Mutating a nanobody against a Brevibacillus ATP-cone protein

The starting design was a 116-residue nanobody that sat against a largely helical face of an ATP-cone domain-containing protein from Brevibacillus, using all three CDR loops and a little framework. Every structure and outcome described here came from a model's prediction, and none from an experiment.

Target sequence: MSQETNRSLSDKFSAICRRAAEGDPVARAVKTITEALLEGRISEEQLRQISEVSKQEGVGAAYSLFIDFYKQSQPEEAS

Starting nanobody: QVQLVESGGGLVQPRGSLRLSCAASGFTIITGIMSWYRQAPGKEREMVSTIIPFLNVTNYSDSVKGRFTISRDNAKNTVYLHMNSLKPEDTAVYYCNALLRGRDPWGQGTQVTVSS

The predicted pose of the binder on its target:
Amino acid sequence: MSQETNRSLSDKFSAICRRAAEGDPVARAVKTITEALLEGRISEEQLRQISEVSKQEGVGAAYSLFIDFYKQSQPEEAS
Amino acid sequence: QVQLVESGGGLVQPRGSLRLSCAASGFTIITGIMSWYRQAPGKEREMVSTIIPFLNVTNYSDSVKGRFTISRDNAKNTVYLHMNSLKPEDTAVYYCNALLRGRDPWGQGTQVTVSS
Repeated sequence: MSQETNRSLSDKFSAICRRAAEGDPVARAVKTITEALLEGRISEEQLRQISEVSKQEGVGAAYSLFIDFYKQSQPEEAS
Repeated sequence: QVQLVESGGGLVQPRGSLRLSCAASGFTIITGIMSWYRQAPGKEREMVSTIIPFLNVTNYSDSVKGRFTISRDNAKNTVYLHMNSLKPEDTAVYYCNALLRGRDPWGQGTQVTVSS
């Protein structure tokens, strides 16, 4: 199920995945945030904030906010 | 409980336009990755367009780029495919698909026929 989900995302965004593998920072940001969403690592409240920032300021700003959320949780590697 | 229902298909003349709708229920589209696929007789199903609603990111196959536009209305929980400059080669059943955590639902499809 989740392996098919990961393959399905690659099929849907093959160009973005290829650009991410080539080092394109925008493509890497899109891929990273999207994978986190599908793996359940973004709460609904965080999703709304990321969505609003992306709408107003673009994917780069949305990625910065996503990273801030990750840093806030990082000192605790708890389950 | 998760469901996708397509509508808007039909018969259209070449160079015509058509708008497909995909109404989602049982989940909020902002939590998923929404796509349109199509399958013509005797051919494999192919991705047409995809949107990541919460990032406002879209992708198109080369065959439809510049002619088709994917969009959504979050309040109506609906995704659209605006098809312009239609060609006989676009004749297919069009399917809505959502990629969610742990689920990959499909709609039943809507027929688009472009007469030659």

Residues are numbered sequentially along each chain, with no antibody numbering scheme. The nanobody's CDR2 laid Ile52, Phe54 and Leu55 on a hydrophobic patch that included the target's Phe13, Val30, Ile33 and Leu37. CDR1 reached target Leu47, CDR3 covered target Leu38, and several polar groups converged on target Lys12.

The first candidate was T31R, at a CDR1 threonine that rested on target Leu47. After this mutation, the predicted affinity was higher. The arginine kept that contact and added a salt bridge to target Glu44 and a hydrogen bond to the backbone of target Ile42, which probably explained the gain. This became the working design.

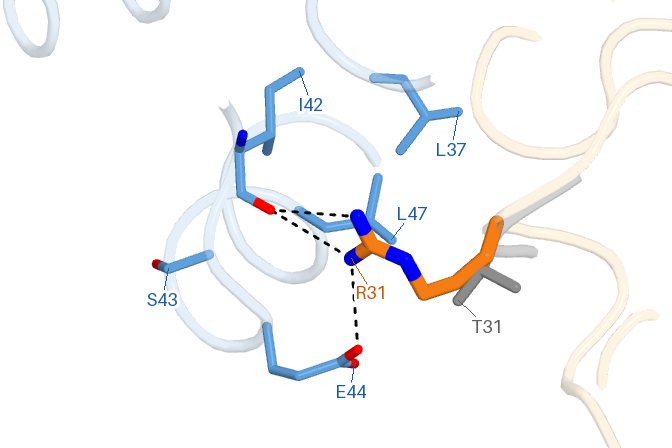
T31R near target Ile42, Glu44 and Leu47, with the old side chain gray, the new one orange and target residues blue. Dashes in these pictures mark polar contacts in a single prediction; the discussion ignores those that don't recur across predictions.

R31K+T50I changed that arginine along with CDR2's Thr50, which touched target Lys12 and Phe13. Its computed effect was to weaken binding greatly. The lysine kept only the salt bridge, and several hydrogen bonds to target Lys12 disappeared. Either mutation could have been responsible.

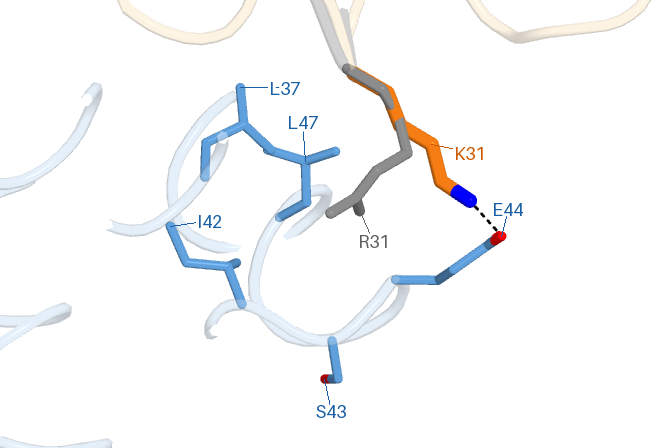
R31K beside target Ile42, Glu44 and Leu47.

D104E lengthened a CDR3 aspartate that had no stable contact with the target. Built into the working design, it tightened predicted binding and was kept. The extra methylene apparently let the carboxylate reach the target, where it formed a hydrogen bond with Ser8 and a salt bridge with Lys12.

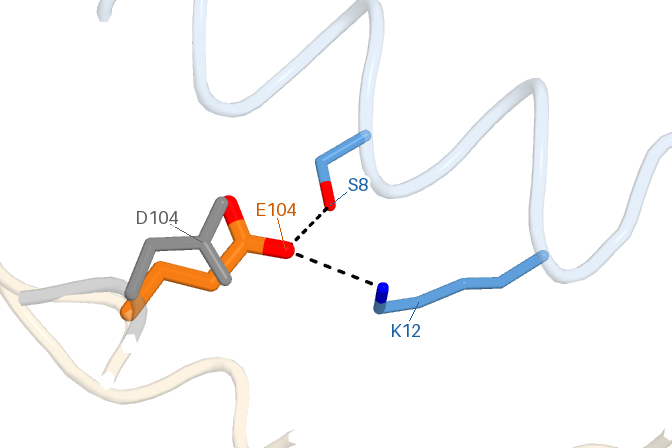
D104E with target Ser8 and Lys12.

I30Q+I33V replaced two CDR1 isoleucines, the first touching target Leu47 and the second target Phe13, Thr34 and Leu38. Modeling suggested that the binder gained affinity. Its Gln30 hydrogen-bonded to target Ser51, while its smaller Val33 still met target Phe13 and Leu38. Both were carried forward, though their contributions could not be separated.

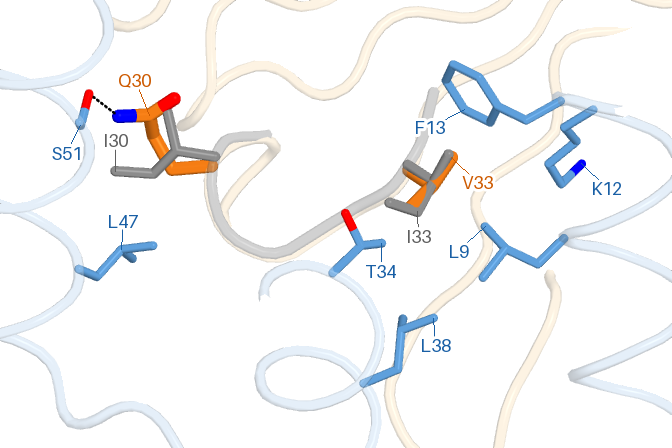
I30Q+I33V among target Phe13, Thr34, Leu38, Leu47 and Ser51.

L99A+L100Y altered CDR3, where Leu99 lay against the target's Thr5, Ser8, Leu9, Lys12 and Leu38, and Leu100 only grazed the last of these. The variant's modeled engagement with the target faded. Alanine reached only target Leu38 and tyrosine added nothing, so lost packing at position 99 was a plausible cause.

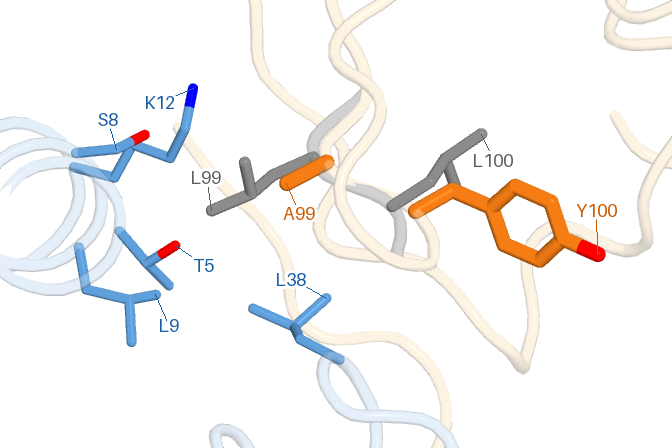
L99A+L100Y near target Thr5, Ser8, Leu9, Lys12 and Leu38.

I52Y+N97E changed CDR2's Ile52, seated on target Phe13 and Thr34, and CDR3's Asn97, hydrogen-bonded to target Lys12. Afterward, the predicted affinity was far lower. The glutamate formed a salt bridge with that lysine, but the nanobody shifted and the tyrosine met target Val30 instead. The ring may have been too bulky, though neither mutation was tested alone.

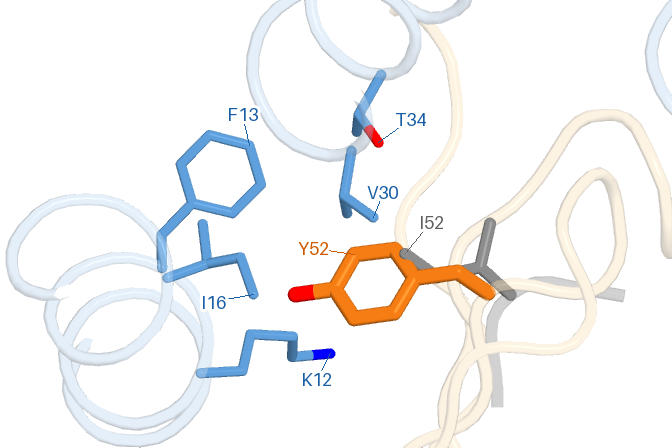
I52Y with target Phe13, Val30 and Thr34.

Q30W+R101K replaced the glutamine bonded to target Ser51 and a CDR3 arginine lying along target Leu38, Glu39 and Gly40. The pair was predicted to weaken binding. Lysine covered the same residues as arginine, while tryptophan traded the hydrogen bond for contact with target Leu47 and Ser51. The nanobody's Phe54 and Leu55 also lost contacts, suggesting a disturbance of CDR2.

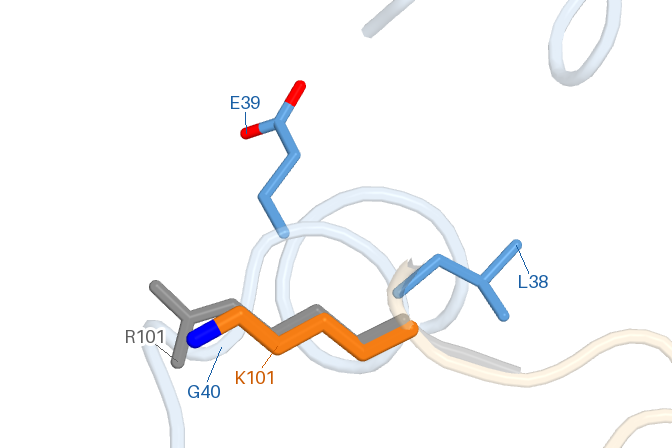
R101K alongside target Leu38, Glu39 and Gly40.

Q30L+R31S exchanged the same glutamine and the neighboring arginine, which held target Ile42 and Glu44. In the working design, these mutations roughly preserved predicted binding, and they were not adopted. Serine lost the arginine's polar bonds, but leucine settled on target Leu47 and the nanobody's Phe54 reached target Ser51, perhaps compensating.

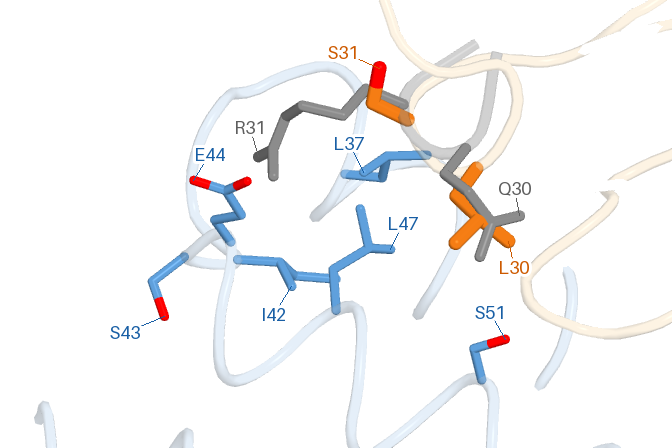
Q30L+R31S near target Glu44, Leu47 and Ser51.

I52P put proline in place of the CDR2 isoleucine on target Phe13 and Thr34. Modeling indicated a large loss of affinity. Proline touched target Phe13 and Val30, while the nanobody's Phe54 came away from target Leu37 and Ile42. The constrained backbone may have reshaped the loop.

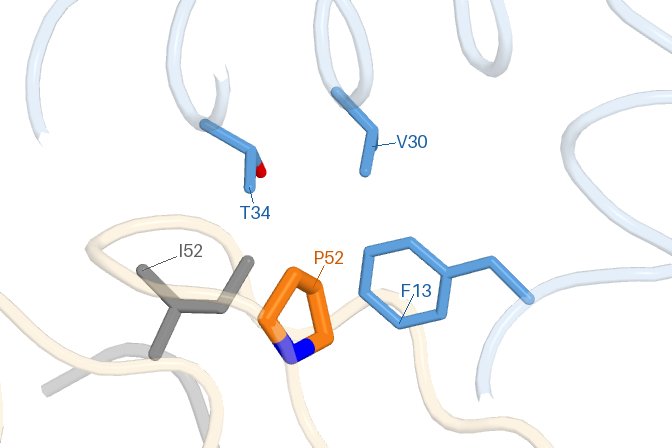
I52P beside target Phe13, Val30 and Thr34.

I52V trimmed the same isoleucine by one carbon. This variant's expected engagement remained about steady, and the working design kept isoleucine. Valine gave up target Thr34 but held Phe13, suggesting that a similar side chain, branched at the beta carbon, was enough.

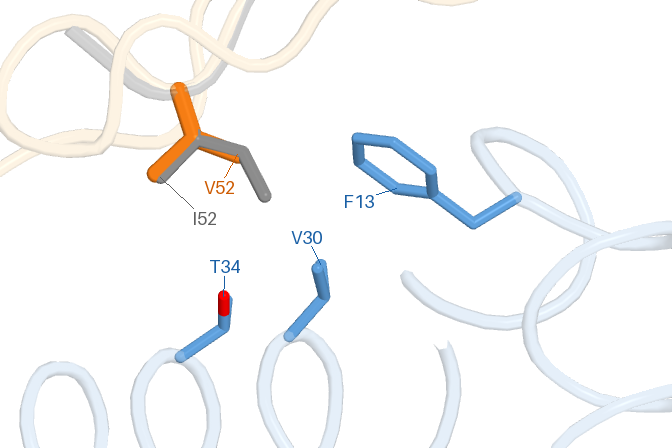
I52V against target Phe13, Val30 and Thr34.

R31N+T50E changed the CDR1 arginine paired with target Glu44 and the CDR2 threonine against target Lys12 and Phe13. With both in place, computed affinity was far lower. Neither new side chain did more than brush the target. Losing the arginine's bonds and placing a charge beside target Phe13 could both have contributed.

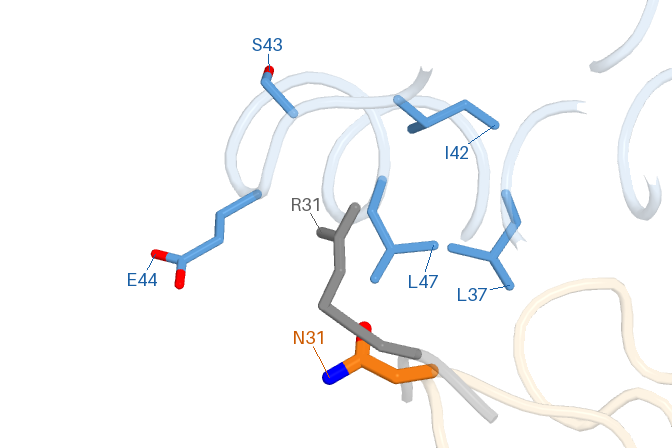
R31N with target Leu37, Ile42, Glu44 and Leu47.

I52L swapped the isoleucine on target Phe13 and Thr34 for its isomer. The predicted effect was much weaker binding. Leucine found no lasting contact, the nanobody shifted, and CDR1 lost its hydrogen bonds to target Ser51 and Ile42. Since valine had been tolerated, the position of the branch seemed to matter more than hydrophobicity alone.

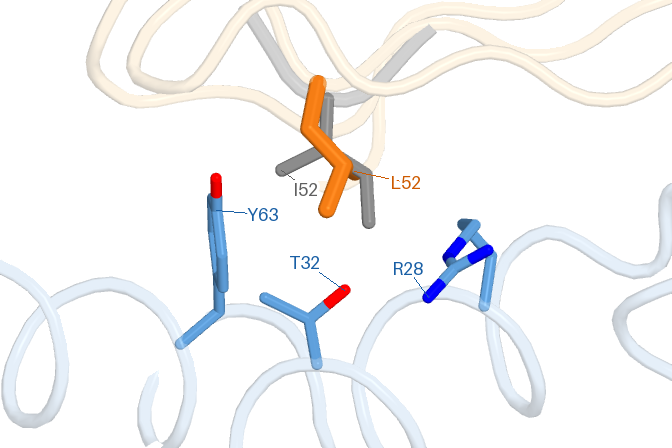
I52L, with the old binder laid onto the new pose, near target Arg28, Thr32 and Tyr63.

V33P+I52L combined that leucine with a proline replacing CDR1's Val33, which touched target Phe13 and Leu38. Introduced together, they sharply loosened modeled binding. The nanobody moved, bringing both residues to target Tyr63. I52L alone had already displaced it, so the proline's share was unclear.

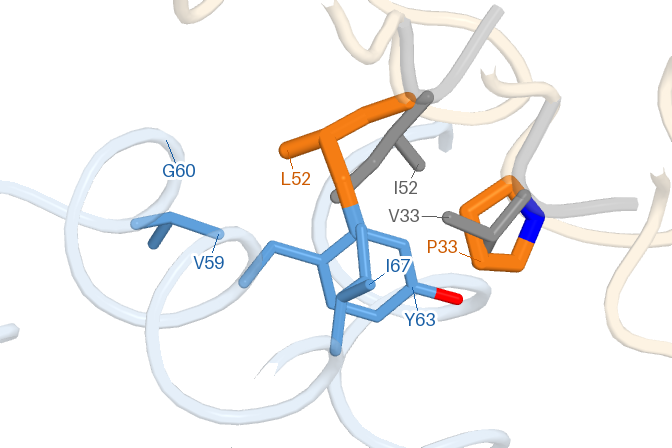
V33P+I52L, with the old binder laid onto the new pose, near target Tyr63 and Ile67.

L55Y+L99D replaced a CDR2 leucine on target Val30 and Ile33 and the CDR3 leucine nestled among target Leu9, Lys12 and Leu38. Modeling suggested that the binder lost much of its affinity. It could not be placed reliably, leaving no contacts to interpret, although a larger ring and a charge might each have suited these leucine sites poorly.

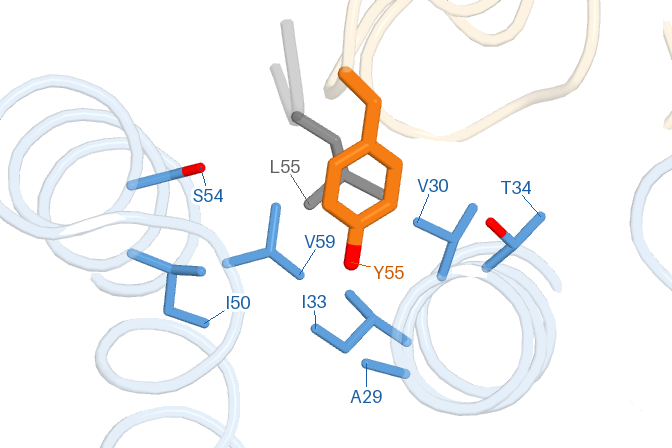
L55Y with target Val30, Ile33 and Ser54.

V33F+E104I changed the valine on target Phe13 and Leu38 and the glutamate bonded to target Ser8 and Lys12. The variant's predicted engagement fell steeply. Again no trustworthy arrangement emerged, so crowding by phenylalanine and loss of the salt bridge remained only possible explanations.

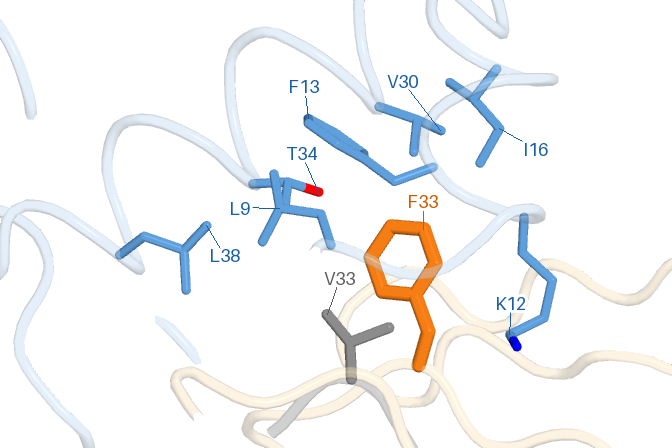
V33F among target Lys12, Phe13, Thr34 and Leu38.

R31G removed the CDR1 side chain that contacted target Leu37, Ile42, Glu44 and Leu47. After the mutation, predicted affinity was lower. Glycine merely skimmed the two leucines and lost the polar bonds, supporting the idea that the arginine's reach was useful.

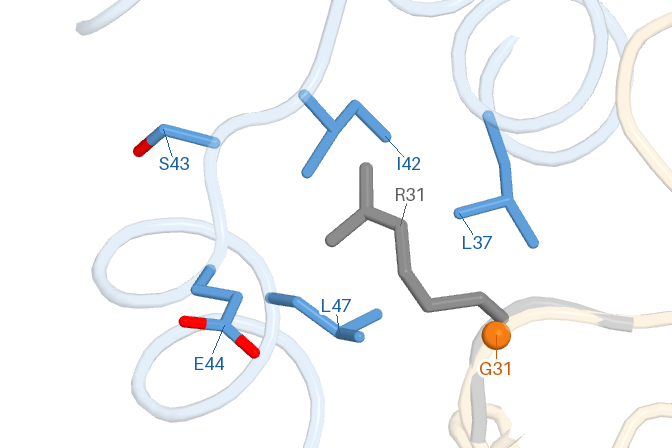
R31G near target Leu37, Ile42, Glu44 and Leu47.

E104D restored the original aspartate where glutamate bonded to target Ser8 and Lys12. Its effect in the model was to weaken binding. The aspartate hardly reached target Thr5 and Lys12, and with the charge unchanged, length was the likely difference.

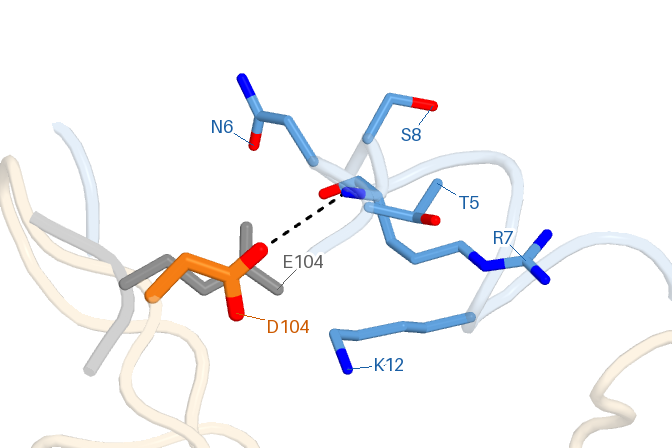
E104D with target Thr5, Ser8 and Lys12.

P53V+N56F changed two CDR2 residues that made no consistent contact with the target. Engineered into the working design, the pair tightened predicted binding and was kept. The new phenylalanine lay against target Lys55, and the nanobody's Phe54 gained packing and a backbone hydrogen bond with target Ser51, while its Gln30 lost the bond to that serine. Valine made no steady contact, but removing proline may have let the loop adjust, so either mutation could have helped.

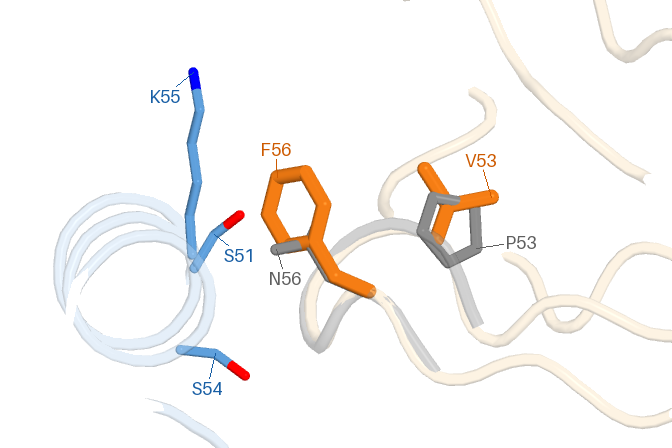
P53V+N56F near target Ser51, Ser54 and Lys55.

That candidate was the best overall. It carried I30Q+T31R+I33V+P53V+N56F+D104E and was predicted to bind far better than the starting design, with a confidently modeled interface.

Final nanobody: QVQLVESGGGLVQPRGSLRLSCAASGFTIQRGVMSWYRQAPGKEREMVSTIIVFLFVTNYSDSVKGRFTISRDNAKNTVYLHMNSLKPEDTAVYYCNALLRGREPWGQGTQVTVSS

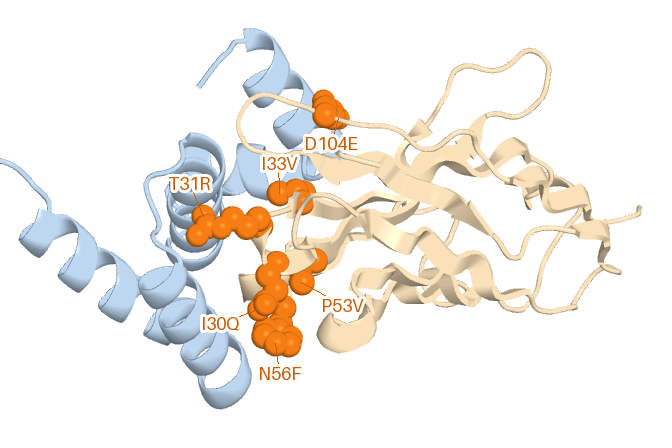
The final complex, with the target pale blue, the binder pale orange and side chains that differ from the start as orange spheres.

The predictions favored a binder with a hydrophobic center and long polar side chains around it. In CDR2, that meant isoleucine or valine at position 52 against target Phe13, with Phe54 and Leu55 covering the adjoining patch and Val53 and Phe56 added as a pair. In CDR3, they favored Leu99 spanning target Leu9 and Leu38, and a glutamate at 104 long enough to reach target Ser8 and Lys12. In CDR1, they favored Gln30 and Val33 together, with Arg31 reaching target Glu44, although Leu30 with Ser31 did about as well.

The clearest things to avoid were leucine or proline at binder position 52, glycine at 31 and the shorter acid at 104. With less certainty, because the mutations came in pairs, the predictions also disfavored aromatic rings at 33, 52 or 55, a small or charged residue at 99, and isoleucine or glutamate at 50, beside the hydrogen bonds around target Lys12.